A binder for the HigA-family addiction module antidote protein from Gilliamella has to cover a chemically mixed site, where acidic and polar side chains lie beside methionines and other hydrophobic residues. The problem was to cover the greasy parts without leaving nearby polar groups short of partners. Whether each change helped or hurt binding was a computational prediction, as was every structure, and none of it was checked by measurement.

Target sequence, possibly one domain of the protein: MIIGAFMEMFNPSHPGEILLDEVLPNTLNMTITDFAKHLGFSRETISRVLHGKAPISPTLAWRLELAGISTARMWLSLQSQYDLWQIKHKSNQPEIIRLVPCIDEDEDILRIAEDRLRNPGKIIEVNVDDL

Starting minibinder: QSREELARLLPRYIVRYRPLDDGSVYDEASGVRIPPNSPAMQRLREEIREAAERTGSRLLWAEYQFLVQQAAQ

Predicted structure:
Amino acid sequence: MIIGAFMEMFNPSHPGEILLDEVLPNTLNMTITDFAKHLGFSRETISRVLHGKAPISPTLAWRLELAGISTARMWLSLQSQYDLWQIKHKSNQPEIIRLVPCIDEDEDILRIAEDRLRNPGKIIEVNVDDL
Amino acid sequence: QSREELARLLPRYIVRYRPLDDGSVYDEASGVRIPPNSPAMQRLREEIREAAERTGSRLLWAEYQFLVQQAAQ
């Protein structure tokens, strides 16, 4: 972690790999087989997640919370950050042109001014009360 | 040593302290809810940050960042 090296980006770790490298050996002391059995998944399903080959699903995140391992929101947040970083840093992505233009504050101000010119009584009342 | 320290720290910060949807943290050991942006929350975040720096734990860093992000909301 480099201070000042911004970006959401530290090439965030896949959260399944964090489970494998830190949680299983330091908190649970369980084999992958026993861990998967406890959570009601096949060993293969859990192994793919722990090795960064599959995402932590909402179902898995919830079962981690039931097992007392942080919260589903924390795990899903980490997975989303990893997935978004991977997508943003893929090469050869298509160029996406903005479909929703930015709101132009000057155009909004112009529309408000035109409305007030047509309805001077409203403008007078609002300005006196707002001041 | 680092592994032994993580075996003590991870239950303390990942199992005991659970972030909630409203930015608070529930302390499973005491049953007390720590309000967001309270002095107790600031102390908790600093303890986690210091533990993450000392151990290099990616999980403790992730927990710290998650709590900081919630406080910014």

In the starting model, the binder's first helix rested against target Glu22 and Asn26, while its third helix ran from target Asp21 and Glu22 toward Met74 and Leu78. Each mutant was compared with the template, meaning the best design up to that point. All swaps were in the binder.

Pro11Ile, in the first helix, was predicted to improve binding and became the template. The proline had grazed target Thr27, and the isoleucine made no steady contact, but neighboring Leu10 now packed against target Asn26 and Thr27. Proline lacks the amide hydrogen that a helix normally uses, so removing it may have let this helix settle better, even though hydrogen bonds from the binder's backbone to target Ser70 and Arg73 were lost.

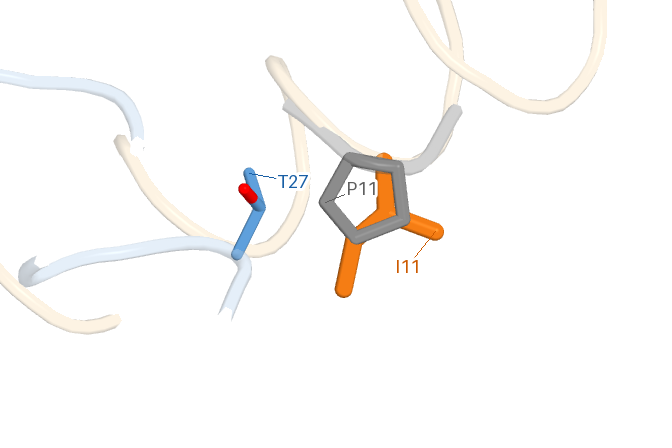
Pro11Ile near target Thr27, with the old side chain in gray, the new one in orange and target residues in blue. Only one of the repeated predictions is pictured each time, with dashes for its possible hydrogen bonds; some don't hold up in repeat predictions, and the text doesn't count them.

Tyr64Leu, Gln65Met and Phe66Gln, combined in the third helix, underperformed in silico. Position 64 had no steady contact either way, and Met65 packed against target Met9, which the glutamine had only brushed. Gln66 kept contact with target Met74 and hydrogen-bonded to Thr71, but gave up the phenylalanine's packing on Arg73. Losing the aromatic ring was a plausible cost, though it was never tested alone.

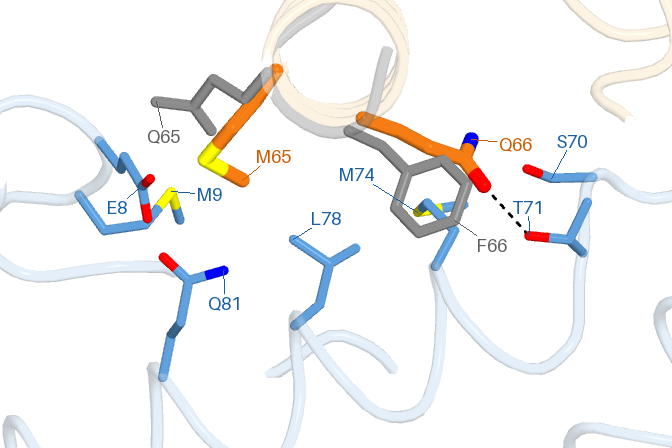
Phe66Gln and Gln65Met with target Met9, Thr71, Met74 and nearby residues.

The mutant carrying Arg3Ile in the first helix, with Gln65Ser and Gln70Trp in the third, was predicted to impair binding. Ser65 lost the light touch on target Met7 and Met9, while Ile3 and Trp70 merely skimmed target Asn26 and Arg73, respectively. The new hydrophobic side chains thus found little to bury themselves against. Binder Ile14 regained its backbone hydrogen bond with target Ser70 and binder Asp21 packed on Arg73, evidently without making up the difference.

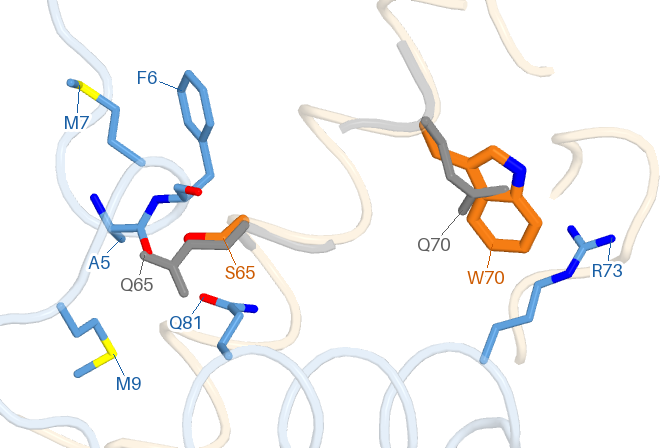
Gln65Ser and Gln70Trp with target Met7, Met9, Arg73 and their neighbors.

Ala7Leu, Ala62Leu and Gln69Lys together underperformed badly in silico. No reliable bound arrangement emerged, so there were no new contacts to read. In the template, Ala7 sat against target Asn26, Ala62 sat against Leu78, and Gln69 lightly touched Ser77 and Gln81. A leucine might have crowded a space that suited alanine, but any of the swaps could have been responsible.

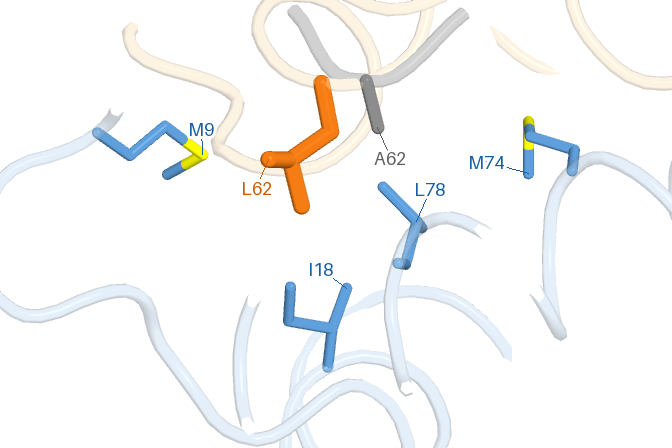
Ala62Leu among target Met9, Ile18, Met74 and Leu78.

Ser57Asn, in the loop leading into the third helix, was predicted to impair binding severely. The serine had hydrogen-bonded to target Glu22, and the mutant could not be placed on the target with confidence. Asparagine can also donate a hydrogen bond, so its greater size or different geometry was the likelier problem.

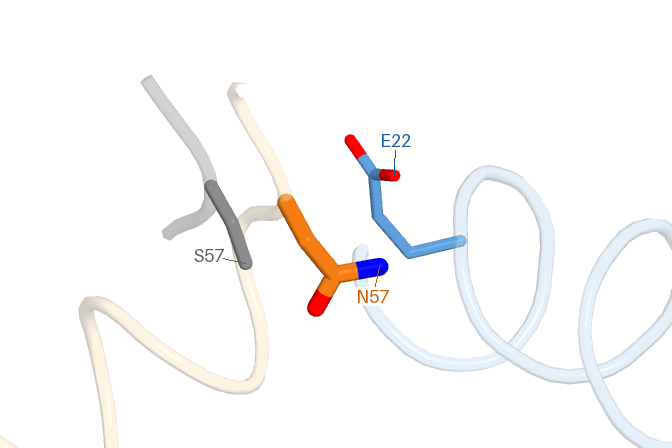
Ser57Asn beside target Glu22.

Gln69Asn, toward the end of the third helix, outperformed the template in silico and replaced it. Where the glutamine had only brushed target Ser77 and Gln81, the asparagine packed on the strand residues Phe6 and Met7 and hydrogen-bonded to the Met7 backbone. Binder Gln65 also gained a hydrogen bond to target Gln81, and Ala72 came to rest on target Ala5. The shorter side chain apparently held its amide at a suitable distance for the strand's backbone.

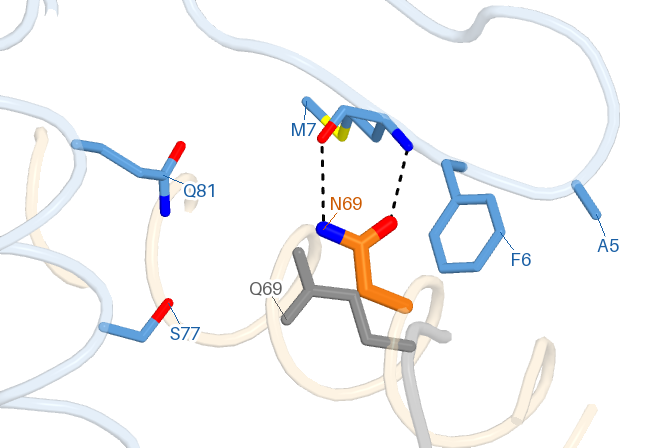
Gln69Asn with target Phe6, Met7, Ser77, Gln81 and Ala5.

For Arg58Leu, at the start of the third helix, the prediction was much weaker binding. Leucine preserved the packing on target Ile18 and the hydrogen bond from the binder's backbone to Glu22. It could not reproduce the arginine's salt bridges to target Asp21 and Glu22 or its hydrogen bond to Ser13, and contacts with target Phe6 and Met7 loosened farther along the helix. The arginine's charged tip therefore seemed to matter greatly beside these acids.

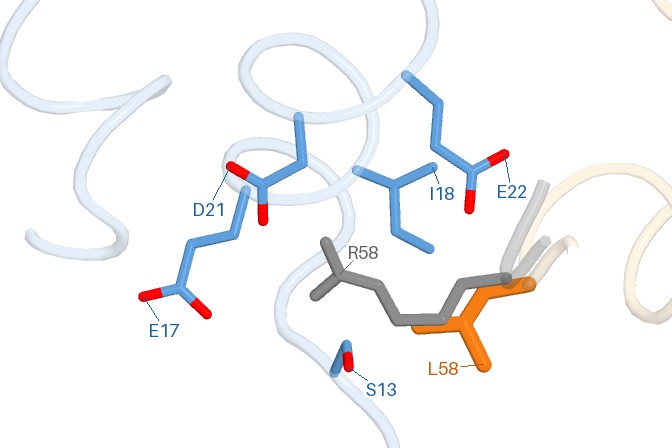
Arg58Leu with target Ser13, Glu17, Ile18, Asp21 and Glu22.

Ser57Asn, tried on the template that now contained Asn69, underperformed by a wide margin in silico. This time the asparagine did hydrogen-bond to target Glu22, but binder Ala7 lost its packing on target Asn26, and Leu10 came away from both Glu22 and Asn26. Keeping the hydrogen bond was not enough, perhaps because the larger residue disturbed the fit of the first helix.

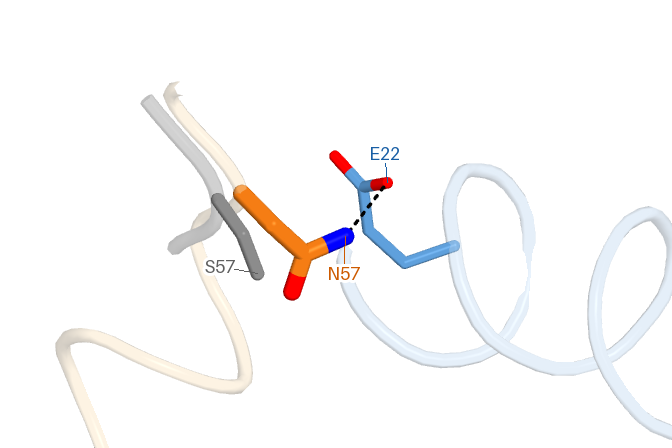
Ser57Asn and target Glu22.

Ala7Arg, in the first helix, left predicted binding about the same and was not kept. The arginine packed on target Asn26 as the alanine had, and added a hydrogen bond to that residue's backbone. The position evidently had room for a long side chain, but immobilizing it may have cost as much as the bond returned.

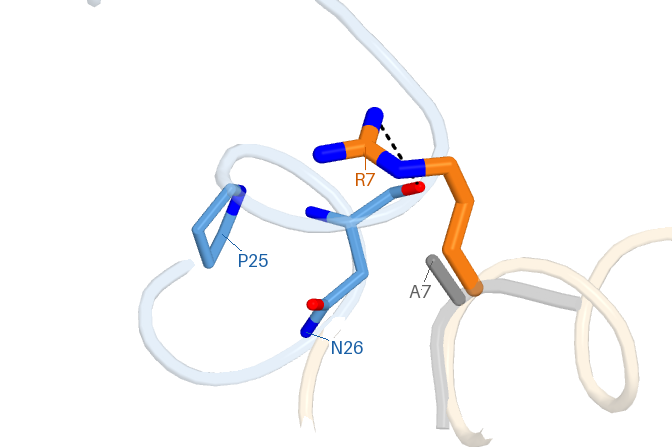
Arg-for-alanine swap Ala7Arg next to target Pro25 and Asn26.

Combining Arg3Leu, Leu59Val and Ala62Ser was predicted to impair binding heavily. The mutant had no dependable docked structure. Arg3 had been peripheral, whereas Leu59 had packed on target Ile18 and Trp75, and Ala62 on Leu78. Valine's branching is awkward in a helix, and serine brought a hydroxyl to a hydrophobic contact, but their effects could not be separated.

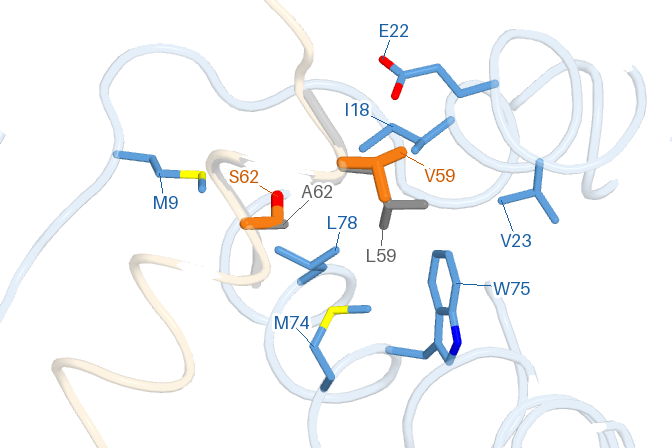
Leu59Val and Ala62Ser laid onto the earlier design's pose, with target Ile18, Trp75, Leu78 and surrounding residues.

Gln65Thr, in the third helix, performed on a par with the template in silico and was set aside. Threonine still packed on target Met7 and Met9 but lost the hydrogen bonds to the Met7 backbone and Gln81. Elsewhere, binder Asp21 gained packing on target Arg73 and Ala72 left target Ala5. Those hydrogen bonds appeared to be dispensable here.

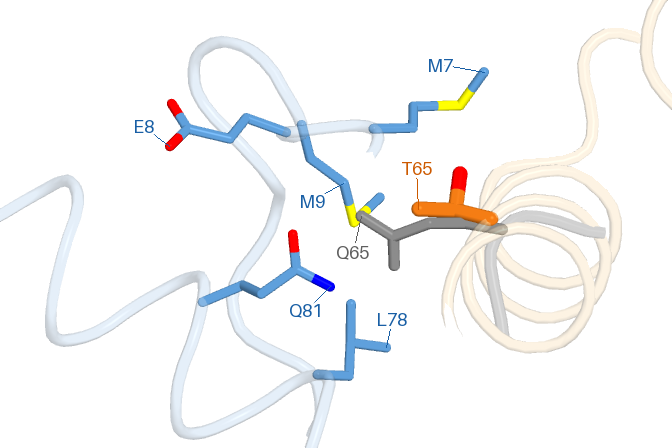
Gln65Thr with target Met7, Glu8, Met9, Leu78 and Gln81.

With Ala72Val, at the end of the third helix, predicted binding hardly moved, and the template stayed. Both residues packed on target Ala5, and binder Arg18 picked up a contact with target Thr71. Extra bulk at this edge brought no apparent benefit.

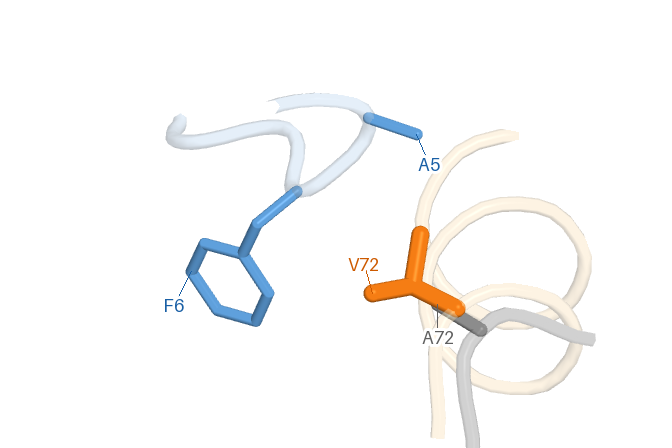
Ala72Val beside target Ala5 and Phe6.

Ile11Val was also neutral in silico and was not adopted. Both side chains only grazed target Thr27, consistent with the earlier gain having come from removing proline.

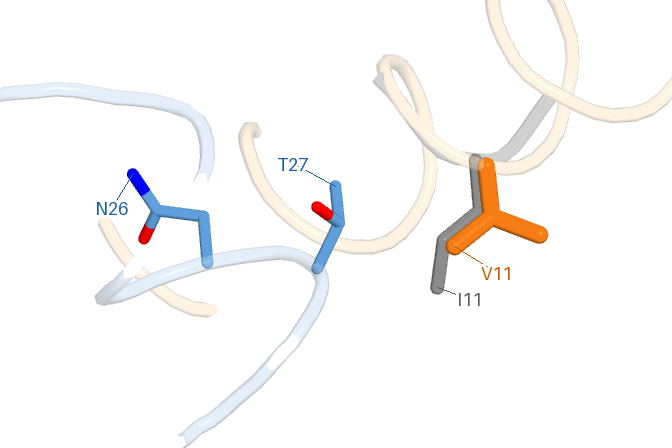
Ile11Val near target Asn26 and Thr27.

Arg58Gln was predicted to impair binding. Glutamine retained the hydrogen bond to target Ser13, the packing on Ile18 and the backbone bond to Glu22, but lost the salt bridges to Asp21 and Glu22. Binder Ala72 also slipped off target Ala5. The penalty was smaller than with leucine, suggesting that a polar side chain recovered part of the arginine's contribution and that the rest depended on charge.

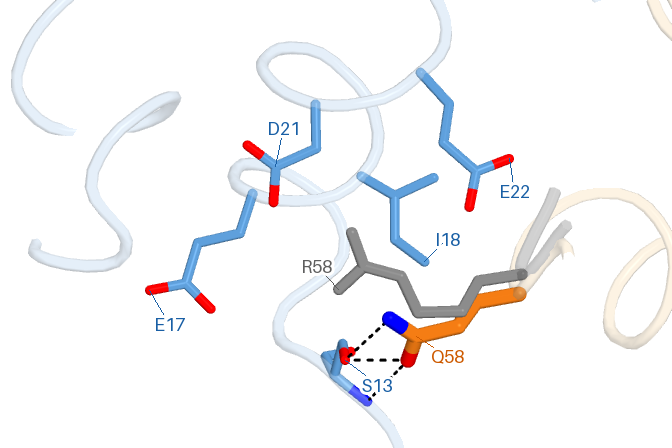
Arg58Gln among target Ser13, Glu17, Ile18, Asp21 and Glu22.

Ala62Asp fell far below the template in silico. No trustworthy complex was obtained. The alanine's methyl group had packed against target Leu78, and a carboxylate there would probably have been stripped of water without finding a partner. This lone swap showed that position 62 was sensitive, making it a stronger suspect in the combinations that put leucine or serine there.

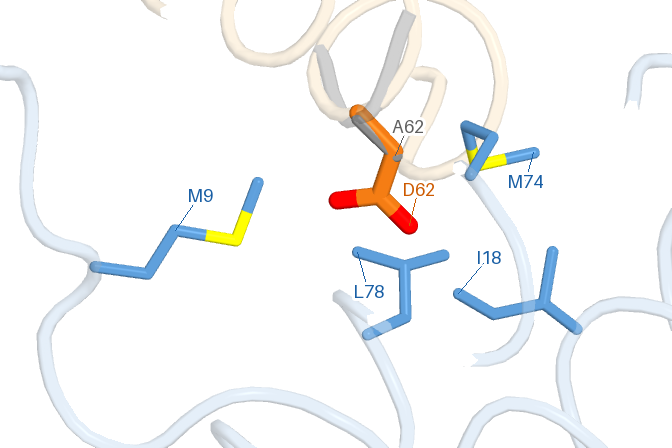
Ala62Asp laid onto the earlier design's pose, among target Met9, Ile18, Met74 and Leu78.

Ile14Leu in the first helix, with Leu59Ala and Glu63Gln in the third, was predicted to improve binding, and this mutant became the template. Ile14 had packed on target Ser70, whereas Leu14 packed on Val23 and formed a backbone-to-backbone hydrogen bond with Ser70. Ala59 gave up the packing on target Ile18 and Trp75 but kept its backbone bond to Glu22, and Gln63 hydrogen-bonded to Ser70 as the glutamate had. Binder Ile11 took over the contact with target Thr27 from Leu10. Closer seating of the helices, or one less negative charge near an acidic patch, might have helped, but no swap could be credited individually.

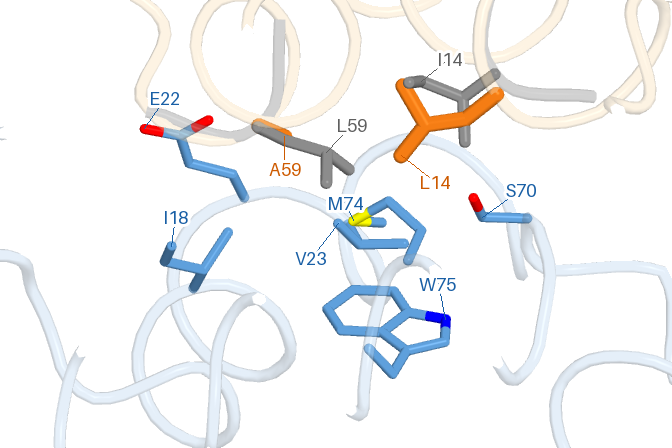
Leu59Ala and Ile14Leu with target Ile18, Glu22, Val23, Ser70, Met74 and Trp75.

Ala59Gln, Asn69Gln and the C-terminal swap Gln73Tyr were together predicted to impair binding sharply. Their placement on the target was too uncertain to yield contacts. The mutant enlarged position 59, whose backbone had bonded to target Glu22, and reversed the favorable swap that had engaged Phe6 and Met7. Either was a plausible cause. Gln73 had made no steady contact, and the tyrosine's role was unclear.

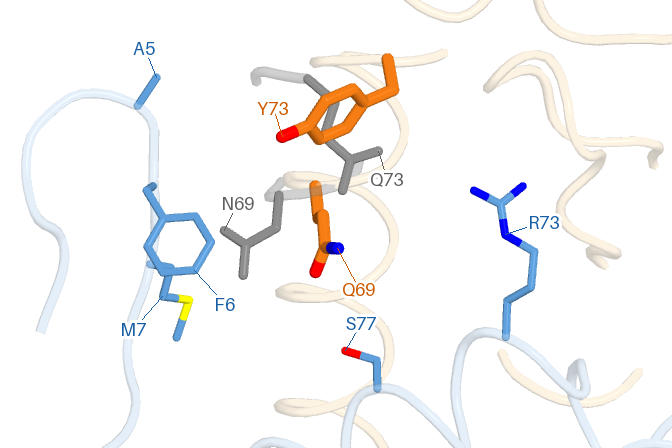
Asn69Gln and Gln73Tyr laid onto the earlier design's pose, with target Ala5, Phe6, Met7, Arg73 and Ser77.

The best design overall carried Pro11Ile, Ile14Leu, Leu59Ala, Glu63Gln and Gln69Asn. It far outperformed the start in silico, with a confidently modelled interface.

Final sequence: QSREELARLLIRYLVRYRPLDDGSVYDEASGVRIPPNSPAMQRLREEIREAAERTGSRALWAQYQFLVNQAAQ

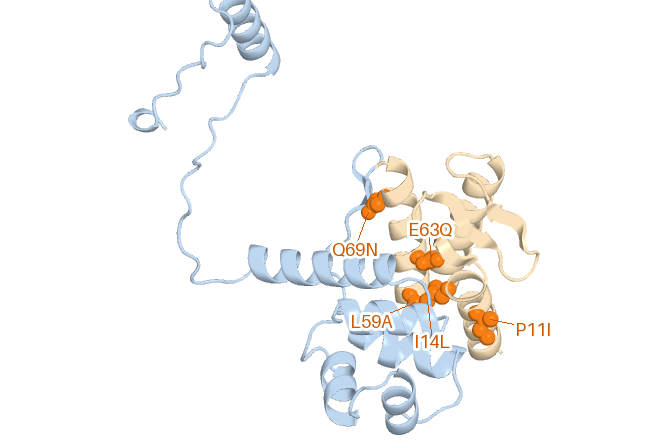
The whole final complex, with the target in pale blue, the binder in pale orange and side chains that differ from the start as orange spheres.

For this target, the predictions favored a binder that met Asp21 and Glu22 with a positively charged Arg58, supported by a small hydroxyl at Ser57 and backbone hydrogen bonds from positions 58 and 59. They also favored a small nonpolar Ala62 against target Leu78, a short amide at Asn69 against the Phe6 and Met7 strand, and a first helix without proline at position 11. Support for Leu14 on target Val23, Ala59, Gln63 at Ser70 and the aromatic Phe66 over Arg73 and Met74 came only from combined swaps. Binder positions 7, 65 and 72 each tolerated an alternative without gaining from it. The changes to avoid, according to the predictions, were removing the charge at 58, putting asparagine at 57, introducing an acid at 62 and, less certainly, adding bulk or polarity at 62 or lengthening the amide at 69.